The starting design is an 85-residue helical minibinder that rests its first and third helices against a SnoaL-like protein from Pleomorphomonadaceae, possibly one domain of it.

Target: MIDLDPETEIEALIETYAGGFDDHDGEAVTACFAYPAVIWQFGIGHVFADADEMAENIAALLKVHEEAGIVLSSFEIVTLAVSGTAALATVEWEQEDDEGVVLMDFTCHYALIRQGDRWRIASVVNVEEDDDGEDED

Starting design: SEEEEEEEEERFRREILRLIEFVKGMIEERLEEAENEGESEREIERLEELKRLVEDVEERVKSGGEDLDKLRKEVQKVLMRLMYD

The predicted pose of the binder on its target:
Amino acid sequence: MIDLDPETEIEALIETYAGGFDDHDGEAVTACFAYPAVIWQFGIGHVFADADEMAENIAALLKVHEEAGIVLSSFEIVTLAVSGTAALATVEWEQEDDEGVVLMDFTCHYALIRQGDRWRIASVVNVEEDDDGEDED
Amino acid sequence: SEEEEEEEEERFRREILRLIEFVKGMIEERLEEAENEGESEREIERLEELKRLVEDVEERVKSGGEDLDKLRKEVQKVLMRLMYD
């Protein structure tokens, strides 16, 4: 019956989410979302009406992790803003193989909502990288 | 030490090349499927462009002289476009 602050609760949610990928536990991952959920990538919004639709997406992602050799997802919450039952988090991810080499790194913006006693991910916006490779001074 | 840094760099290069082999295999599988199913000319052209991009990165990884993390990020971009674009 320890009363945790929202920041600690949200960090615990993201730890559970990352652990679900690491353990190939698709149910753990899908339980981290609120539904309907929207994931944005390359300017396209992918709507998942329920856990079954998300589970299909997560299963495909886990297959890529297995084939690419990704075994560990680590994160850092860069910013977090909580307002009552809503929150916004910017999270930086690194995904490593079994040699400790970072194969993937990316940033996501999360919109989170508290449902009952739990925080859930309602929306993910993936940060797009510049494909042109233009120099920035 | 300098020897340790070179060994870590070569491990990194090896793992990037393994990732590239996975990505190339994914592209070839998708190309074969697209051609067998008669998918659009645009989709085939997209896959062939991604193949050229990853093959260019592979050559640059093998040649040396470039920042391996930047090259890894280029491979990541190809993989992400295969998965979500």
């Amino acid at each position: 019956m320890i009363d945790l602050d929202p920041e600690t609760e949200i960090e615990a949610l993201i730890e559970t989410y990352a652990g679900g990928f690491d353990d190939h536990d698709g149910e753990a991952v899908t339980a981290c979302f609120a539904y309907p959920a929207v994931i944005w990538q390359f300017g396209i919004g992918h709507v998942f009406a329920d856990a079954d639709e998300m589970a299909e997406n997560i299963a495909a992602l886990l297959k890529v992790h297995e084939e690419a050799g990704i075994v560990l997802s680590s994160f850092e919450i860069v910013t977090l803003a909580v307002s009552g039952t809503a929150a916004l988090a910017t999270v930086e991810w690194e995904q490593e193989d079994d040699e400790g080499v970072v194969l993937m790194d990316f940033t996501c913006h999360y919109a989170l909502i508290r449902q009952g006693d739990r925080w859930r991910i309602a929306s993910v916006v993936n940060v797009e990288e510049d494909d042109d490779g233009e120099d920035e001074d | 030490s300098e020897e340790e840094e070179e060994e870590e760099e070569e491990r990194f290069r090896r793992e990037i090349l393994r990732l590239i082999e996975f990505v190339k295999g994914m592209i070839e599988e998708r190309l074969e499927e697209a051609e067998n199913e008669g998918e659009s000319e645009r989709e085939i052209e997209r896959l062939e462009e991604l193949k050229r991009l990853v093959e260019d990165v592979e050559e640059r990884v093998k040649s040396g002289g470039e920042d391996l993390d930047k090259l890894r990020k280029e491979v990541q971009k190809v993989l992400m476009r295969l998965m979500y674009d």

On helix 1, the binder's Arg11, Phe12 and Glu15 meet a target loop bearing Asp97, Glu99 and Val101, while Phe22 lies against the target helix at Val64, Glu67 and Ala68. Helix 3 runs along the target strand from Leu103 to Asp105 and ends beside target Phe42.

All structures and binding outcomes here come from computation, not measurement. Each mutant is compared with the working design, the best so far, and every edit is to the binder.

## Mutant 1

What do E15N, F22N and M83Q do together?

Prediction: The modelled interaction gets weaker. Asn15 avoids Glu15's like-charge pairing with target Asp97 but holds only Val101. Asn22 loses target Val64, Gln83 adds Leu61, and the pose shifts. Polar amides may suit these greasy target residues poorly.

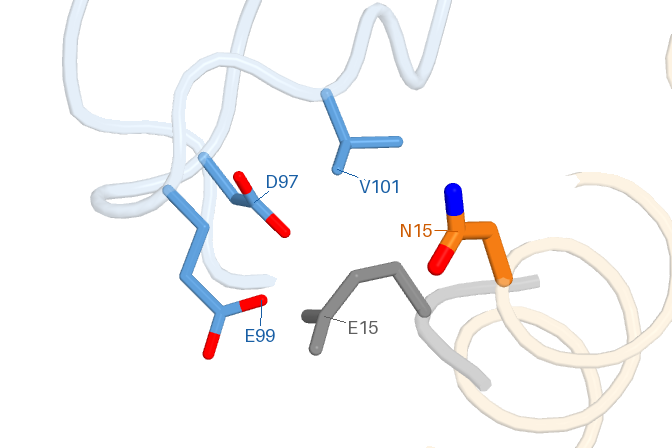
E15N beside target Asp97, Glu99 and Val101, with the old side chain gray, the new orange and target residues blue. Only one of the repeated predictions is pictured each time, with dashes for its possible hydrogen bonds; a bond that most other predictions lack is treated as absent in the text.

## Mutant 2

How does a mutant with F22Y, Q76G and M83Y fare?

Prediction: It is expected to be a much weaker binder, and has no reliable pose. Gln76 had packed against target Met104 and hydrogen-bonded to the Asp105 backbone, and glycine offers no side chain for either job.

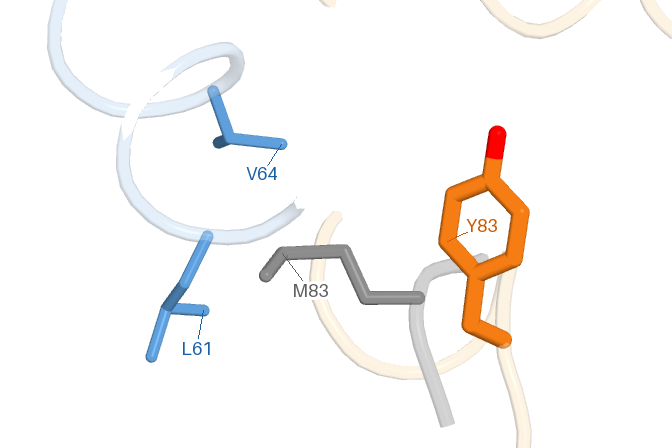
M83Y overlaid on the working design's pose, near target Leu61 and Val64.

## Mutant 3

What follows from R11Y, L79E and Y84A?

Prediction: The modelled interaction weakens sharply. Tyr11 only grazes target Glu99, and Ala84 gives up Phe42, though its backbone bonds to His46. Glu79 sets a charge against target Met104 where leucine was, which is probably costly.

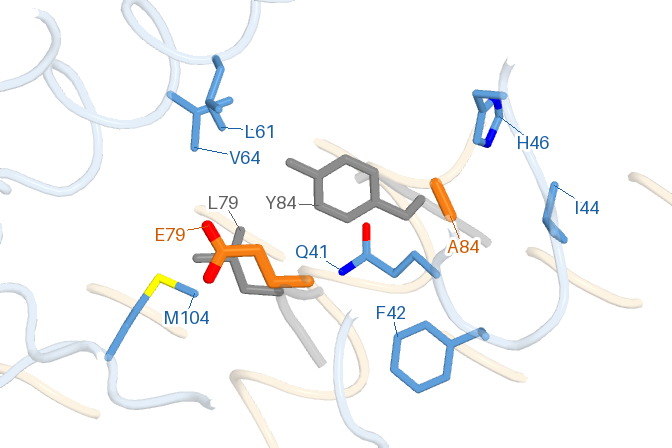
Y84A and L79E among target Gln41, Phe42, His46 and Met104.

## Mutant 4

Where do F12I, F22Y and Q76M lead?

Prediction: A weaker binder is expected. Ile12 lets go of target Val101, and Tyr22 moves to Lys63 and Glu67 as the pose shifts. Met76 keeps target Met104 and adds Ala68, but lacks glutamine's hydrogen bond to Asp105.

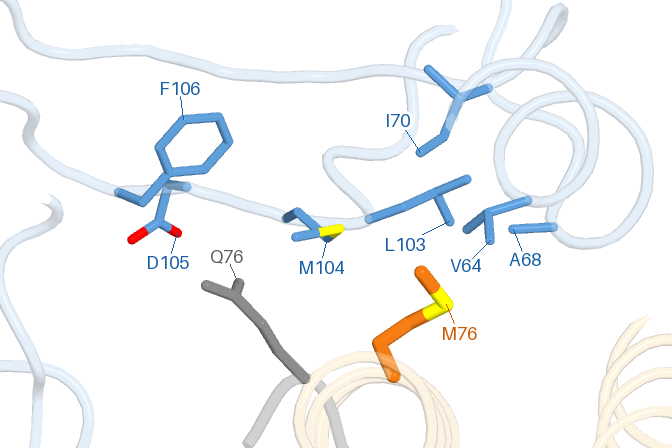
Q76M with target Ala68, Met104 and Asp105.

## Mutant 5

What is the effect of R11Y with L19F?

Prediction: The modelled interaction is essentially unchanged. Tyr11 keeps arginine's packing and adds a hydrogen bond to target Glu99, while Phe19 settles on Leu103, which leucine only brushed. The binder's Glu15 stops packing against target Asp97, perhaps offsetting these gains.

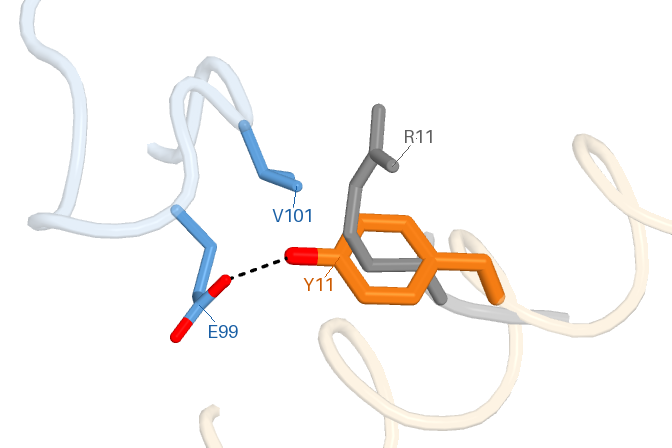
R11Y beside target Glu99 and Val101.

## Mutant 6

How does helix 3 take Q76E, M80L and R81F?

Prediction: Modelled binding becomes far weaker, with no dependable pose. The old residues covered target Phe42 and Met104. Glu76 would also bring a negative charge near target Asp105, a plausible source of repulsion.

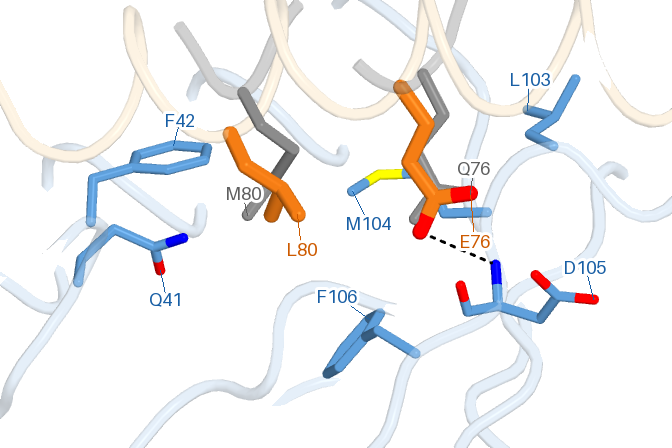
Q76E and M80L near target Phe42, Met104 and Asp105.

## Mutant 7

What happens with Q76R, K77I and Y84L?

Prediction: This mutant is expected to bind much more weakly, and its placement is uncertain. It replaces Gln76 on the target strand, Tyr84 on target Gln41 and Phe42, and a lysine near an acidic target loop. Their separate effects are unknown.

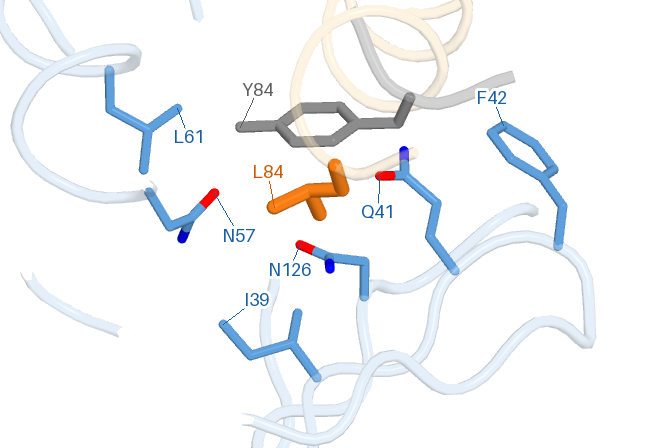
Y84L near target Gln41, Phe42 and Leu61.

## Mutant 8

What comes of V75A, K77Y and R81K?

Prediction: The modelled interaction is much weaker. Tyr77 reaches target Phe42, Lys81 keeps arginine's contact there, and position 75 stays off the target. The binder's Glu15 slips from target Asp97 and Glu99, but the contacts hardly explain so large a drop.

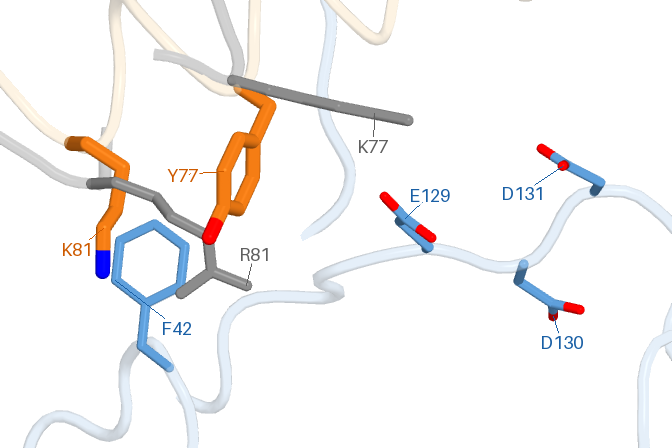
K77Y and R81K with target Phe42, Glu129, Asp130 and Asp131.

## Mutant 9

How does helix 1 respond to R11A, F12L and F22L?

Prediction: A far weaker binder is expected. Ala11 and Leu12 lose the target loop at Glu99 and Val101, and Leu22 moves to Ala68 and Leu103 in a shifted pose. The shorter side chains probably leave that loop unsupported.

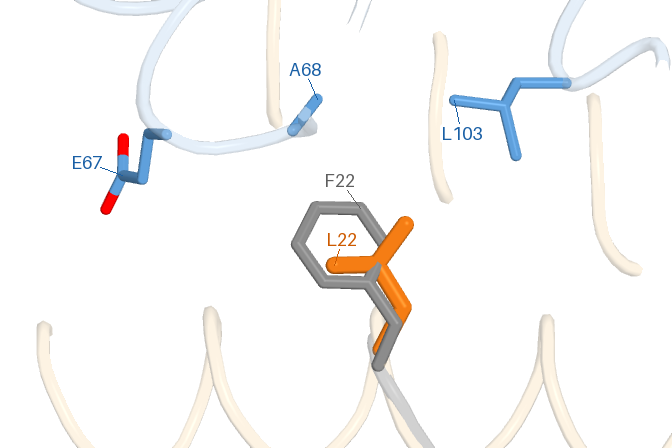
F22L near target Glu67, Ala68 and Leu103, with the old binder overlaid on the new pose.

## Mutant 10

What does pairing E15Y with L19A do?

Prediction: The modelled interaction falls off steeply, and no trustworthy pose emerges. Tyrosine may be too bulky for Glu15's place against the target loop, and alanine would reach target Ala68 and Leu103 even less than leucine does.

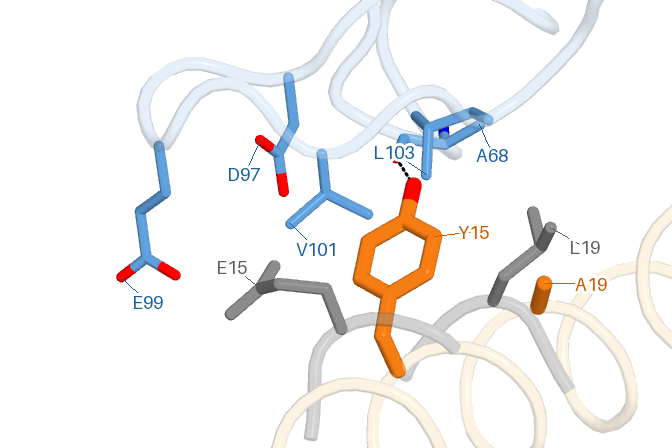
E15Y and L19A near target Ala68, Asp97, Glu99 and Leu103.

## Mutant 11

What results from E15H, L19F and R42D?

Prediction: The modelled interaction gets stronger, and this becomes the working design. His15 replaces a like-charge pairing with hydrogen bonds to target Asp97 and Glu99, and the binder's Arg18 forms a salt bridge with Asp97. Phe19 packs against target Ala68, Leu103 and Met104, while binder position 42 stays clear of the interface. L19F brought no net gain alongside R11Y, so His15 may matter, though no mutant isolates it.

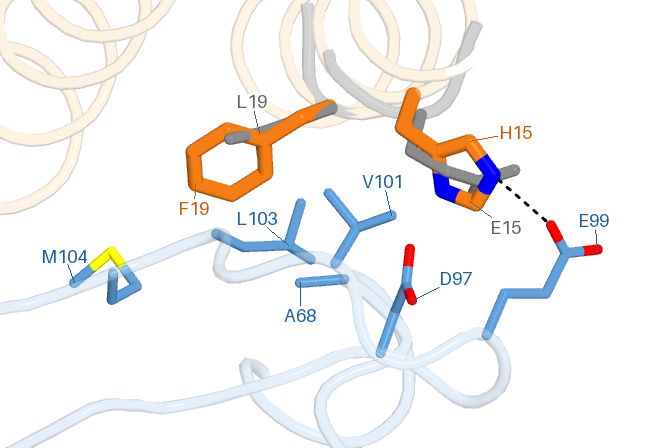
E15H and L19F with target Ala68, Asp97, Glu99, Leu103 and Met104.

## Mutant 12

How do F22A and Y84N change things?

Prediction: The mutant is expected to be a stronger binder, and both edits carry forward. Ala22 largely withdraws from target Val64, Glu67 and Ala68, and the binder's Met26 takes over that patch. Asn84 retains tyrosine's packing partners and adds hydrogen bonds to target His46 and the Gln41 backbone. Either edit could drive the gain.

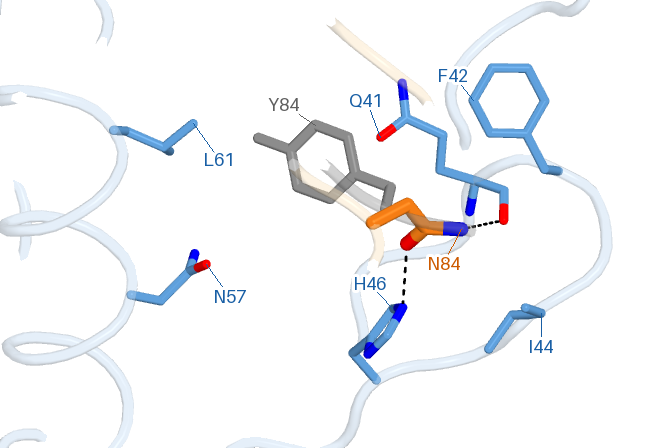
Y84N among target Gln41, Phe42 and His46.

## Mutant 13

What do L79F and N84S bring?

Prediction: The modelled interaction weakens. Phe79 extends leucine's contact with target Val64 to Ala68 and Met104, but Ser84 loses asparagine's hydrogen bonds, perhaps being too short. The binder's Glu29 also loses its salt bridge to target Lys63.

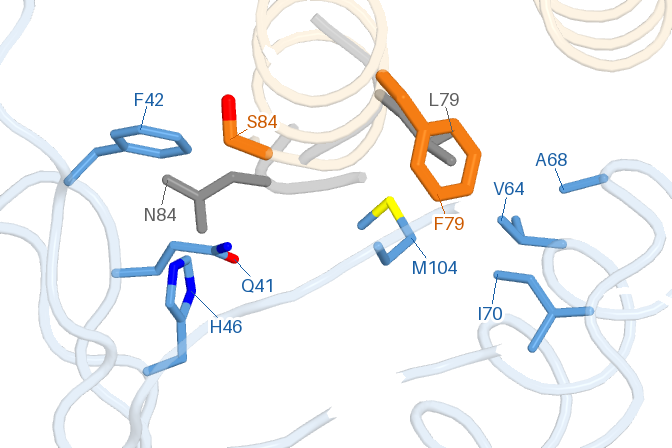
N84S and L79F with target Gln41, His46, Val64 and Met104.

## Mutant 14

What is the outcome of E29R, N36A and S40P?

Prediction: Expected binding stays about level, so the working design remains. Glu29 paired with target Lys63 while sitting near the like-charged Glu67, and Arg29 pairs with Glu67 instead, apparently an even trade. Positions 36 and 40 lie away from the target.

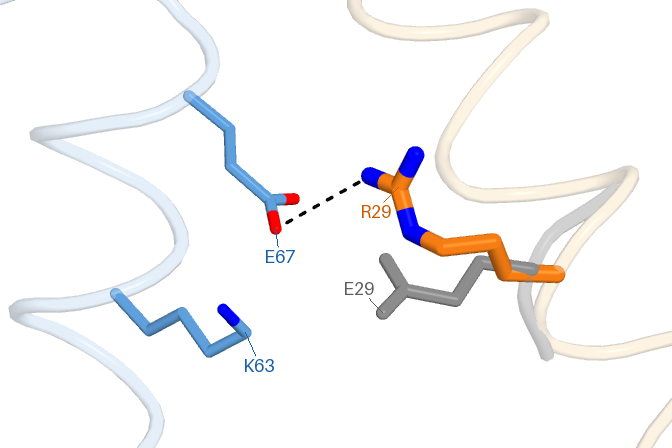
E29R beside target Lys63 and Glu67.

## Mutant 15

What if E29R comes with M83I?

Prediction: The modelled interaction barely moves. Arg29 again bridges to target Glu67, and Ile83 keeps Val64 but loses methionine's reach to Leu61. The binder's Lys77 parts from target Asp131, and Asn84 loses its bond to Gln41, without evident net cost.

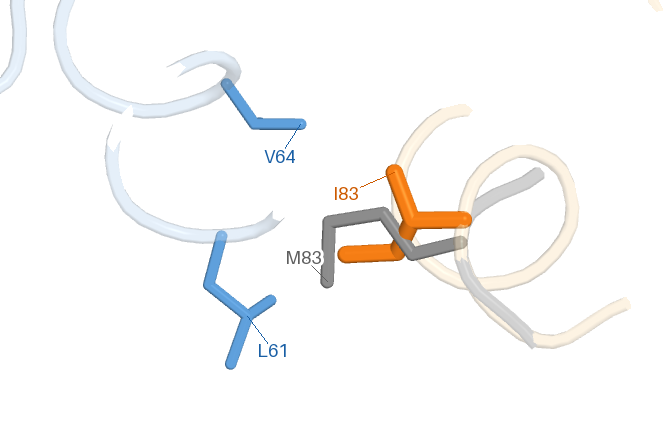
M83I beside target Leu61 and Val64.

## Mutant 16

How does the design fare with F19T and M26H?

Prediction: It is expected to be a much weaker binder. Thr19 and His26 only skim the target surface that phenylalanine and methionine covered, and distant Asn84 loses its hydrogen bonds. This largely nonpolar patch probably needs sizeable hydrophobic partners.

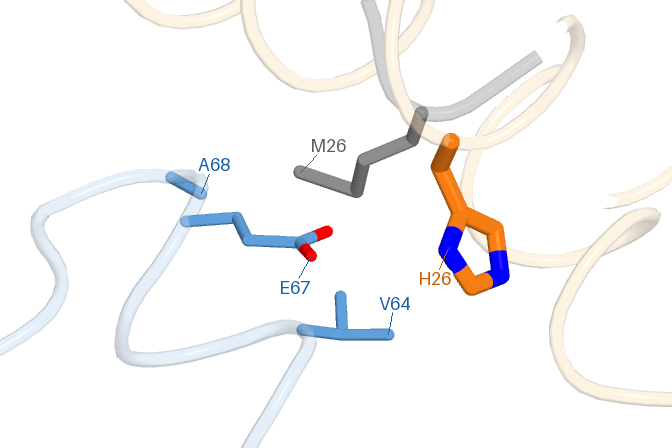
M26H near target Val64, Glu67 and Ala68.

## Mutant 17

What does E29R do alongside L82Y?

Prediction: There is little change in the modelled interaction. Arg29 swaps target Lys63 for Glu67, and position 82 stays off the target. The binder's Lys77 again loses target Asp131, suggesting that this salt bridge is dispensable.

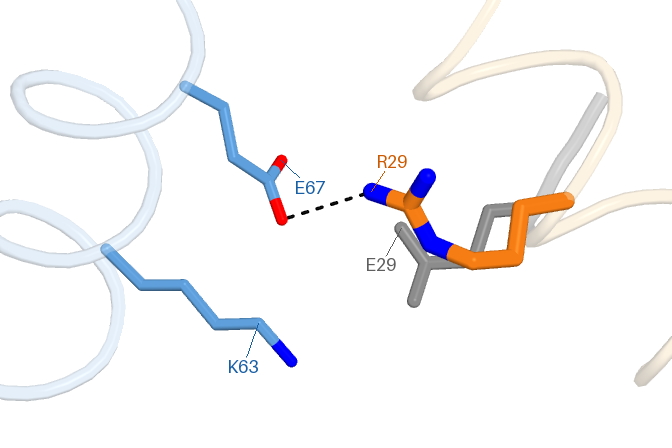
E29R with target Lys63 and Glu67.

## Mutant 18

What follows R11G, K73M and L79A?

Prediction: The modelled interaction gets far weaker. Gly11 loses arginine's hydrogen bond to the target Glu99 backbone, and Ala79 no longer reaches Val64. Met73 removes a positive charge near target Asp105 and Glu129. Binder residues Met26 and Asn84 also lose contacts, suggesting wider loosening.

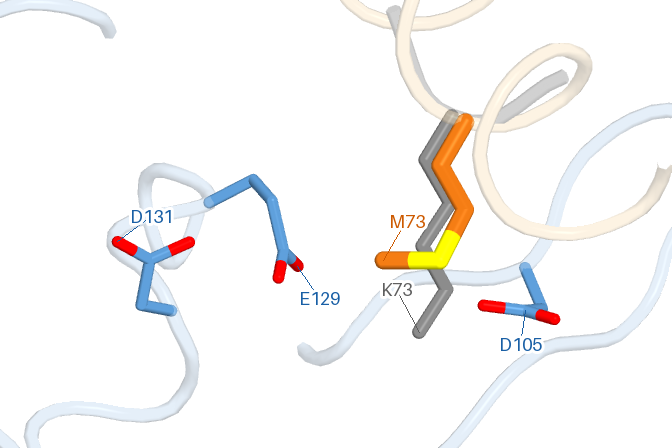
K73M near target Asp105, Glu129 and Asp131.

## Mutant 19

What do E29I, R72W and K73S produce?

Prediction: A much weaker binder is expected, with no settled pose. Arg72 had bonded to the target Leu103 backbone and paired with Asp105, and tryptophan cannot supply that salt bridge. Glu29's pairing with target Lys63 and Lys73's charge go too, so the cause may be shared.

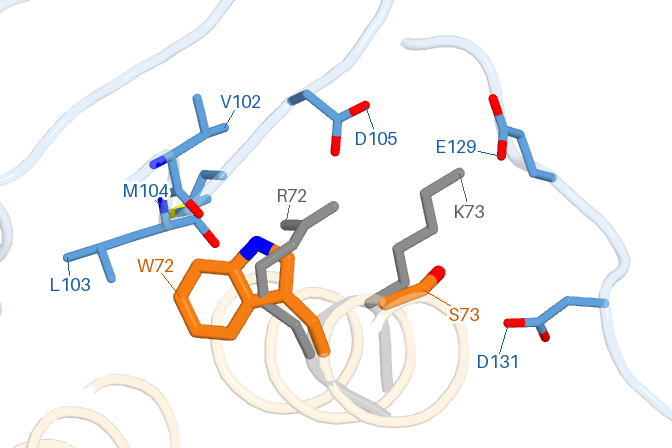
R72W and K73S overlaid on the working design's pose, near target Leu103, Asp105 and Glu129.

## What the target wants

The best design is mutant 12, carrying E15H, L19F, F22A, R42D and Y84N. It is predicted to bind far more strongly than the start, with a confidently modelled interface.

Final design: SEEEEEEEEERFRRHILRFIEAVKGMIEERLEEAENEGESEDEIERLEELKRLVEDVEERVKSGGEDLDKLRKEVQKVLMRLMND

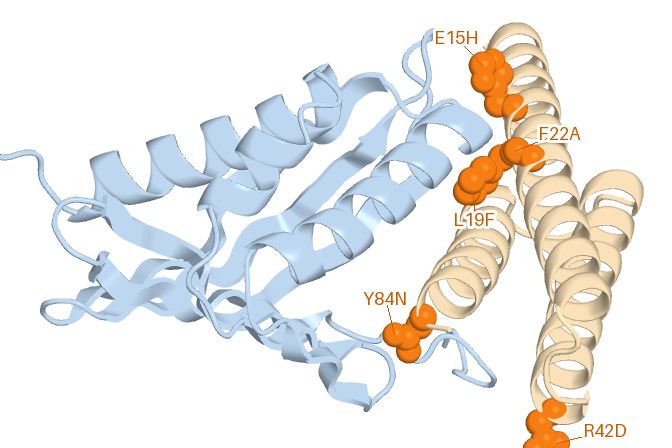
The final complex, with the target pale blue, the binder pale orange and side chains that differ from the start as orange spheres.

Because the edits came in groups, the role of each position is inferred. The predictions favor a hydrophobic center: binder Phe19, Met26, Leu79, Met80 and Met83 covering target Phe42, Leu61, Val64, Ala68, Leu103 and Met104. Alanine suits binder position 22, with Met26 covering the neighboring target helix.

Around that center they favor well-placed polar groups. The binder's His15 and Arg11 hydrogen-bond to the acidic target loop, with Phe12 on target Val101. Binder Arg72 and Gln76 hold the target strand at Leu103 and Asp105, and Asn84 bonds to target Gln41 and His46. Binder position 29 accepts either glutamate or arginine.

The predictions disfavor combinations that shrink binder positions 11, 19 or 79, put polar or charged groups into the hydrophobic center, or replace Arg72 or Gln76.